Scientist: The target is a response regulator transcription factor from the Terrabacteria group.

Target sequence: MKSADRIRVLIADDHELTRLGLQALIAGWSRFEVVGVAVNGKQAIELVRQLQPDVIVLDLQMPALDGLSAATPIKQFAPATRIIAYTSVADPQIEVMTQTAPIDLYCPKDISSQELIEAIETLGSLARSGQTQLIG

Starting nanobody, with each chain numbered sequentially: QLQLVESGGGLVQAGGSMRLSCAASGFISNYLMGWHRQAPGKQRELVAKILGRAFYYDDSVKGRFTISRDNTKNTVYLQMNSLKVEDTAVYYCAATYVRYDEVSEYWGQGTQVTVSS

A model of the two together, with the target as the first chain:
Amino acid sequence: MKSADRIRVLIADDHELTRLGLQALIAGWSRFEVVGVAVNGKQAIELVRQLQPDVIVLDLQMPALDGLSAATPIKQFAPATRIIAYTSVADPQIEVMTQTAPIDLYCPKDISSQELIEAIETLGSLARSGQTQLIG
Amino acid sequence: QLQLVESGGGLVQAGGSMRLSCAASGFISNYLMGWHRQAPGKQRELVAKILGRAFYYDDSVKGRFTISRDNTKNTVYLQMNSLKVEDTAVYYCAATYVRYDEVSEYWGQGTQVTVSS
């Protein structure tokens, strides 16, 4: 698959093993390209501004909920970028915080690799097709 | 040619609960499934969506509504609790299938939910 046909993915997670695991998983699919890796929310915002990815896989549990705070600026700088919140589900504090953030999908970190890949493909293809606010 | 049929709508008092079902004519495991609603005089809005174990809820329904799916029955559910008059709408089931930037969308015909004060 040529580079222009790939879904461009940014990874933002402060945990090294998670970043490496996501990179290896996503890079294993010719449909995807990991275009950048951020270790905090500030870096995530900057790389989104520069790279305009189709999808960002965004850890909400980066220090001080830094990932959650990054979602709004990301949408401002890159309105077409779809945001997957990659987080530990069932944390009531996280659920309350995510009510105010422009997240497209919440993916639990114990989600299967296949399900995460399907989420990236689905949101990435919607980003590339220009569909932004209505799914269906 | 996926077909979707909603059921479970009706009249309910404010504070009550209701469960909507959306039966699909085929396998839905790889579809982004969602519930939308359209109140009288308003535009259709997204309520919730689910893809595998990934999910989304609109802020107006968080904590009150739960989307779920049963792939063995090709059915998606919307459990609606603590219903408010402003939840009154026609609720539509939708399915989005994506393959290599090709997006297919399928819609049900809707089910009416009326919440009385």

All structures and outcomes here come from computed predictions, not from measurements.

How does the first candidate, Y56N/D101G, fare?

Colleague: It scores above the start and becomes the running best. In CDR2, Y56 only grazes the target, whereas N56 hydrogen-bonds to the backbone of target I103 and rests against Y106. In CDR3, G101 gives up salt bridges to target R31 and R128. N56 plausibly outweighs that loss, but neither swap is isolated.

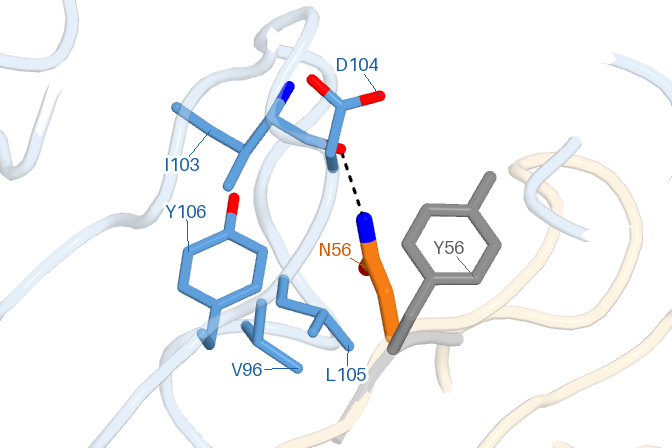
Y56N beside target I103 and Y106, with the old side chain gray, the new one orange and target residues blue. Each close-up shows one of several predicted models, with close polar atoms joined by dashes; only those that persist from model to model count as bonds in the text.

Scientist: What about N30S in CDR1 with F55S/Y57K in CDR2?

Colleague: That ranks far worse. S30 gains a hydrogen bond to target E118. S55 keeps the backbone bond to target Y106 but loses the ring's packing against P92, Q93, V96 and Y106, while K57 loses hold of target Q93 and V96. Stripping both aromatics from this largely nonpolar patch is the likely cost.

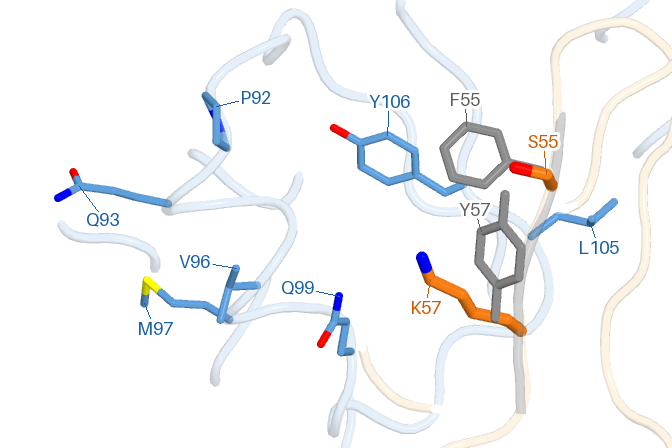
F55S/Y57K near target P92, Q93, V96 and Y106.

Scientist: And T96I/G101D/E105F, all in CDR3?

Colleague: The modelled interaction gets stronger, making this the running best. I96 settles against target L134, which threonine hardly reaches, and F105 lies against that leucine as glutamate did. D101 restores the salt bridges to target R31 and R128. Both nonpolar contact and charge pairing may contribute.

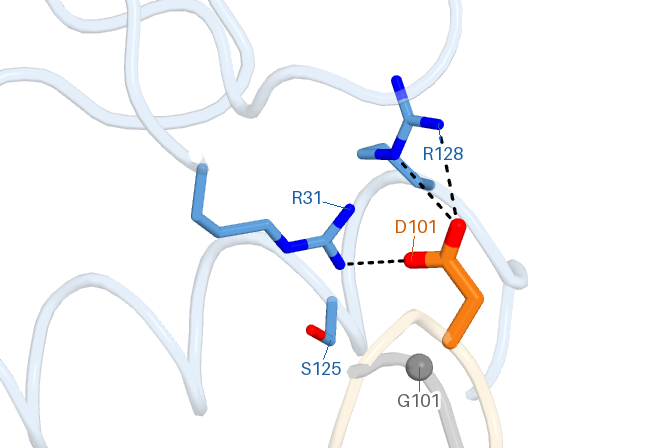
G101D with target R31, S125 and R128.

Scientist: What does R53G/F105E do?

Colleague: It ranks about level and is not kept. In CDR2, glycine loses arginine's salt bridge and hydrogen bond to target D110 and its contact with P108 and I111, but its backbone bonds to target E115. E105 only brushes target L134. New contacts elsewhere, including a bond from binder H36 to that leucine's backbone, may compensate.

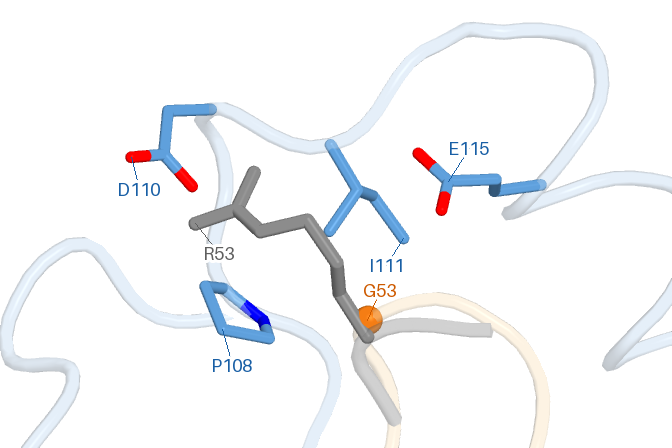
R53G among target P108, D110, I111 and E115.

Scientist: How about R53Y/F55L/V98I?

Colleague: By the model, it is far less likely to bind. In the running best, these positions meet target D110, the Y106 patch and the helix around T122, respectively. The candidate cannot be placed reliably on the target, so there are no new contacts to explain the drop.

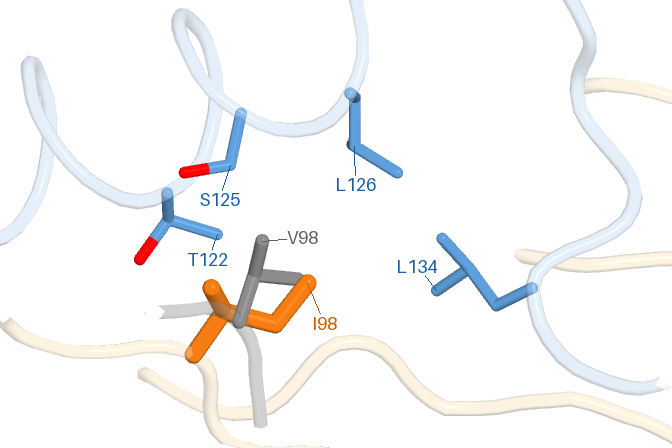
V98I with target T122, S125 and L126.

Scientist: Suppose the swaps are R53Y/R99Y.

Colleague: That scores below the running best. Y53 lies against target I111 and E115 but lacks the bonds to D110. Position 99 in CDR3 only skims target E121 with either side chain. Position 53 is the likelier cause, although the glycine candidate loses the same salt bridge without falling.

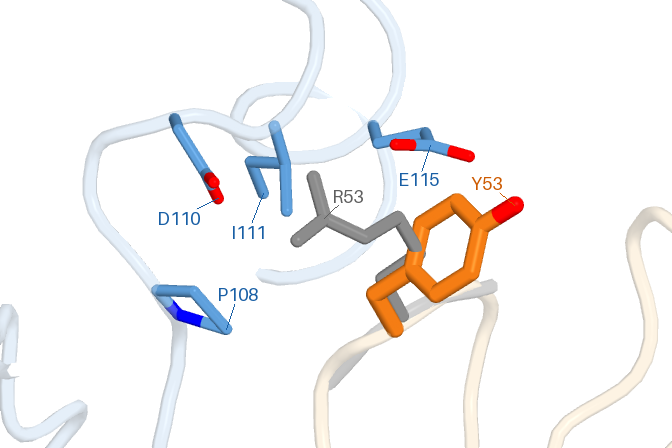
R53Y near target D110, I111 and E115.

Scientist: What happens with R99G/V103K in CDR3?

Colleague: The calculation disfavors it. G99 loses an already faint contact with target E121. V103 sits against target L126 and Q131, whereas K103 makes only glancing contacts nearby. A charged side chain probably suits that leucine poorly, and glycine may also loosen the loop.

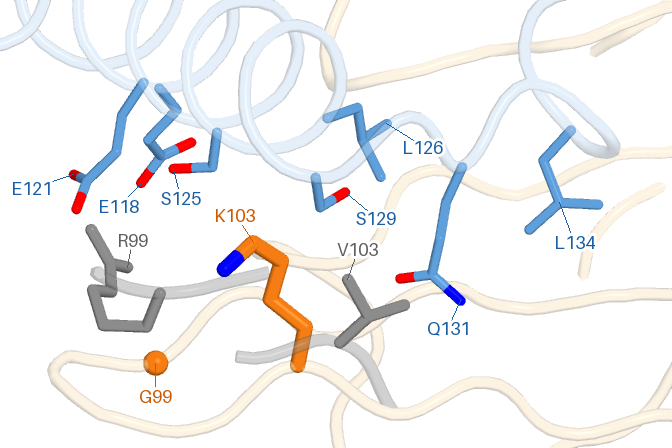
R99G/V103K with target E121, L126, S129 and Q131.

Scientist: And L51Y/V98N/Y100T?

Colleague: The modelled interaction gets much weaker. In CDR2, Y51 gains a hydrogen bond to target E118 but leaves T122. In CDR3, N98 bonds to target S125 but leaves T122 and L126, and T100 loses tyrosine's contacts with target M1, R31 and E121. The new hydrogen bonds seem a poor exchange for so much packing.

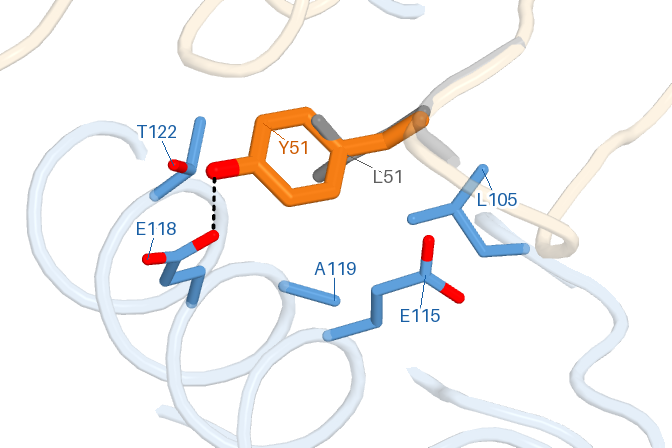
L51Y beside target E118, A119 and T122.

Scientist: What does V98A do alone?

Colleague: It ranks better and becomes the running best. Alanine keeps valine's contacts with target T122 and L126 but no longer presses on S125, which now hydrogen-bonds to the backbone of binder Y100. A smaller, still nonpolar side chain may let CDR3 settle more comfortably against this helix.

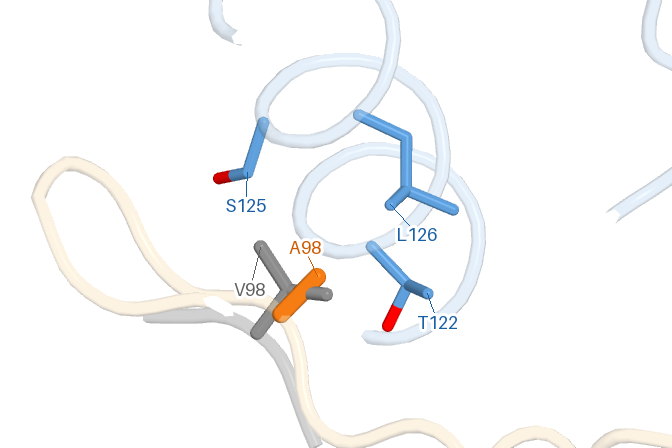
V98A with target T122, S125 and L126.

Scientist: How does L32I/F55L/N56S compare?

Colleague: It scores far below the running best. In CDR1, I32 keeps target T122 but loses I135. L55 retains the backbone bond to target Y106, yet of the ring's packing partners only Q93 remains. S56 shifts its hydrogen bond from the backbone of target I103 to that of D104. Reduced packing is a plausible cause, though no single swap can be blamed.

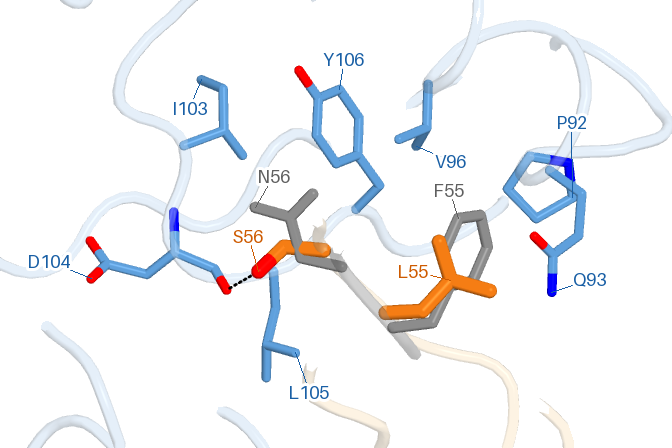
F55L/N56S near target Q93, V96, I103, D104 and Y106.

Scientist: What about R99N?

Colleague: The ranking hardly moves, so R99 stays. Asparagine gives up the salt bridge that arginine now makes with target E118, remains against E121, and takes over the backbone bond to target S125 from binder Y100. That salt bridge appears dispensable.

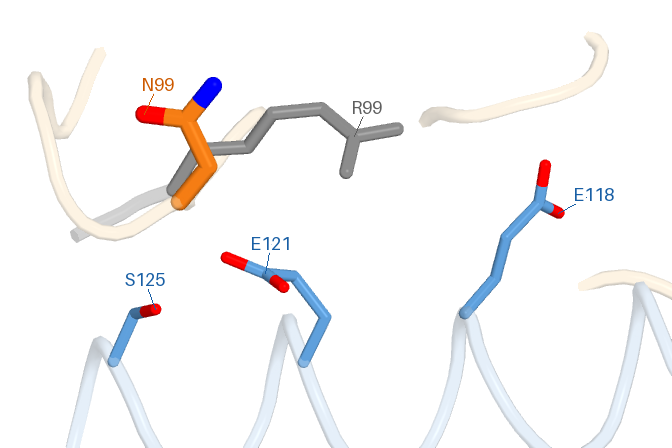
R99N with target E118, E121 and S125.

Scientist: And R53L/Y57L/I96W?

Colleague: This candidate is less likely to bind, by the model. L53 keeps target P108 and I111 but cannot pair with D110. Position 57 is marginal before and after. W96 adds target Q131 to L126 and L134, while binder V103 loses target L126. Crowding by tryptophan or the lost polar bonds could be responsible.

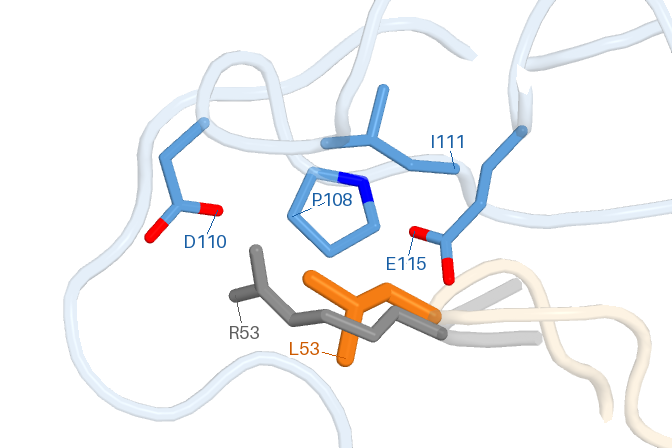
R53L beside target P108, D110 and I111.

Scientist: How does Y100R come out?

Colleague: It scores about the same and is not carried forward. Like tyrosine, arginine leans on target R31 and uses its backbone to bond with target E121 and S125. Those contacts apparently need no ring.

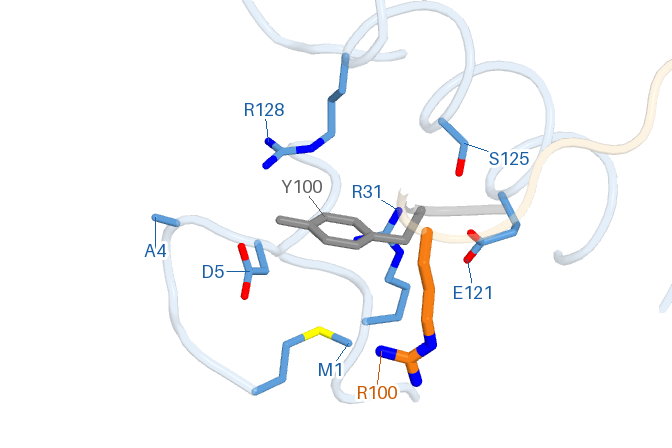
Y100R with target R31, E121 and S125.

Scientist: What follows from N56S/I96F?

Colleague: The calculation strongly disfavors it. S56 still bonds to the backbone of target I103 but loses Y106, and F96 moves from target L126 and L134 to T122 and I135. Binder F55 also loses target Q93 and V96, and binder A98 loses target L126. Either swap might be disturbing how both loops sit.

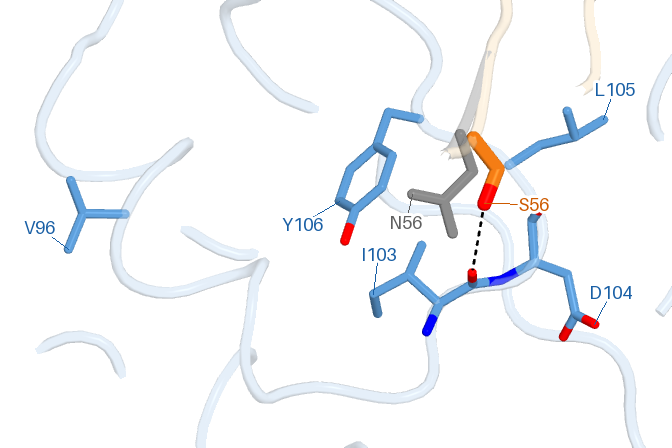
N56S near target I103, D104 and Y106.

Scientist: Consider K49D/G52H/R53Y in CDR2.

Colleague: It ranks worse. D49 loses lysine's hydrogen bonds to the backbones of target D104 and I135, as expected of a side chain that cannot donate to carbonyls. H52 gains contact with target E115 and a bond to E118, while Y53 trades target P108, D110 and I111 for E115. The losses seem to outweigh the gains, though their shares are unknown.

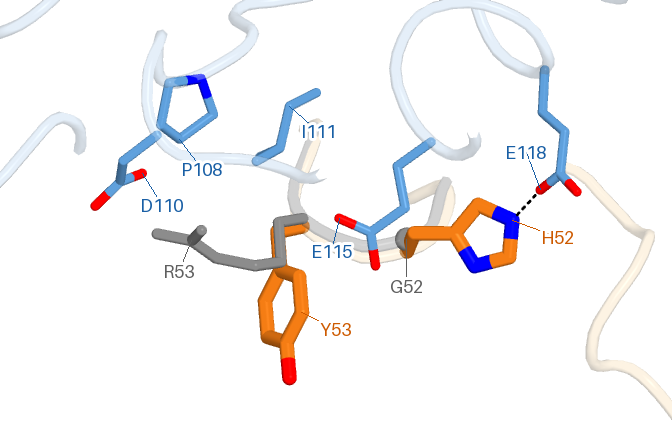
G52H/R53Y among target D110, I111, E115 and E118.

Scientist: What about Y100W?

Colleague: The modelled interaction is essentially unchanged, and Y100 stays. Tryptophan keeps target R31 and reaches M1 and D5. Its backbone still bonds to target S125 but no longer to E121, so the extra reach brings no clear benefit.

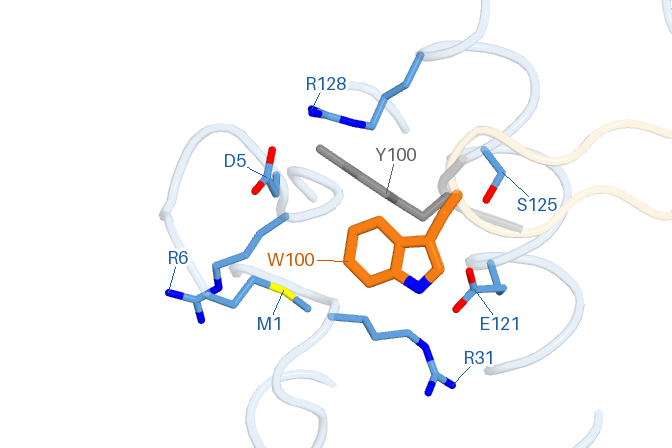
Y100W with target M1, D5, R31 and S125.

Scientist: And I96T?

Colleague: It ranks roughly level, so I96 is retained. Threonine keeps target L126 and exchanges L134 for I135, as neighboring contacts rearrange. This suggests isoleucine alone does not explain the gain from T96I/G101D/E105F, although V98A has since changed the background.

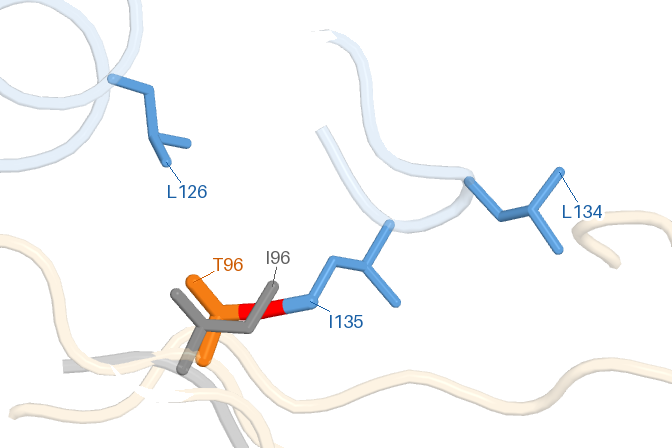
I96T beside target L126, L134 and I135.

Scientist: Which design ranks highest overall?

Colleague: The one carrying Y56N/T96I/V98A/E105F, which scores far above the start and has a confidently predicted interface.

Its sequence: QLQLVESGGGLVQAGGSMRLSCAASGFISNYLMGWHRQAPGKQRELVAKILGRAFNYDDSVKGRFTISRDNTKNTVYLQMNSLKVEDTAVYYCAAIYARYDEVSFYWGQGTQVTVSS

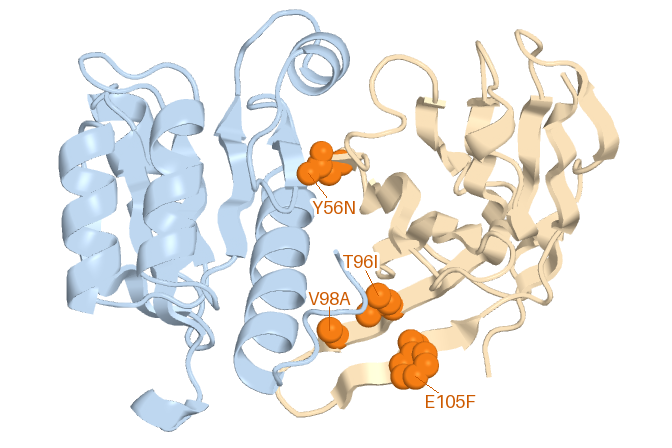
The whole final complex, with the target pale blue, the binder pale orange and side chains that differ from the start as orange spheres.

Scientist: What does this target want from a binder?

Colleague: The predictions favor a CDR2 lying along the target strand around Y106. There, aromatic F55 covers target P92, Q93 and V96, while N56 and K49 donate hydrogen bonds to the target backbone. R53 pairs with target D110. A candidate with glycine there holds level, but those with tyrosine or leucine fall.

They also favor nonpolar side chains against the target helix bearing T122 and L126 and the tail around L134: binder L32, L51, V103, F105 and a small A98, the only swap shown to help alone. Binder position 96 accepts isoleucine or threonine, 99 arginine or asparagine, and 100 tyrosine, arginine or tryptophan.

The calculation disfavors candidates that remove the ring at binder position 55, shorten 56 to serine, put an aromatic at 96, reverse the charge at 49, or place polar side chains at 98 or 103. These warnings all come from combined swaps, so each is less certain individually.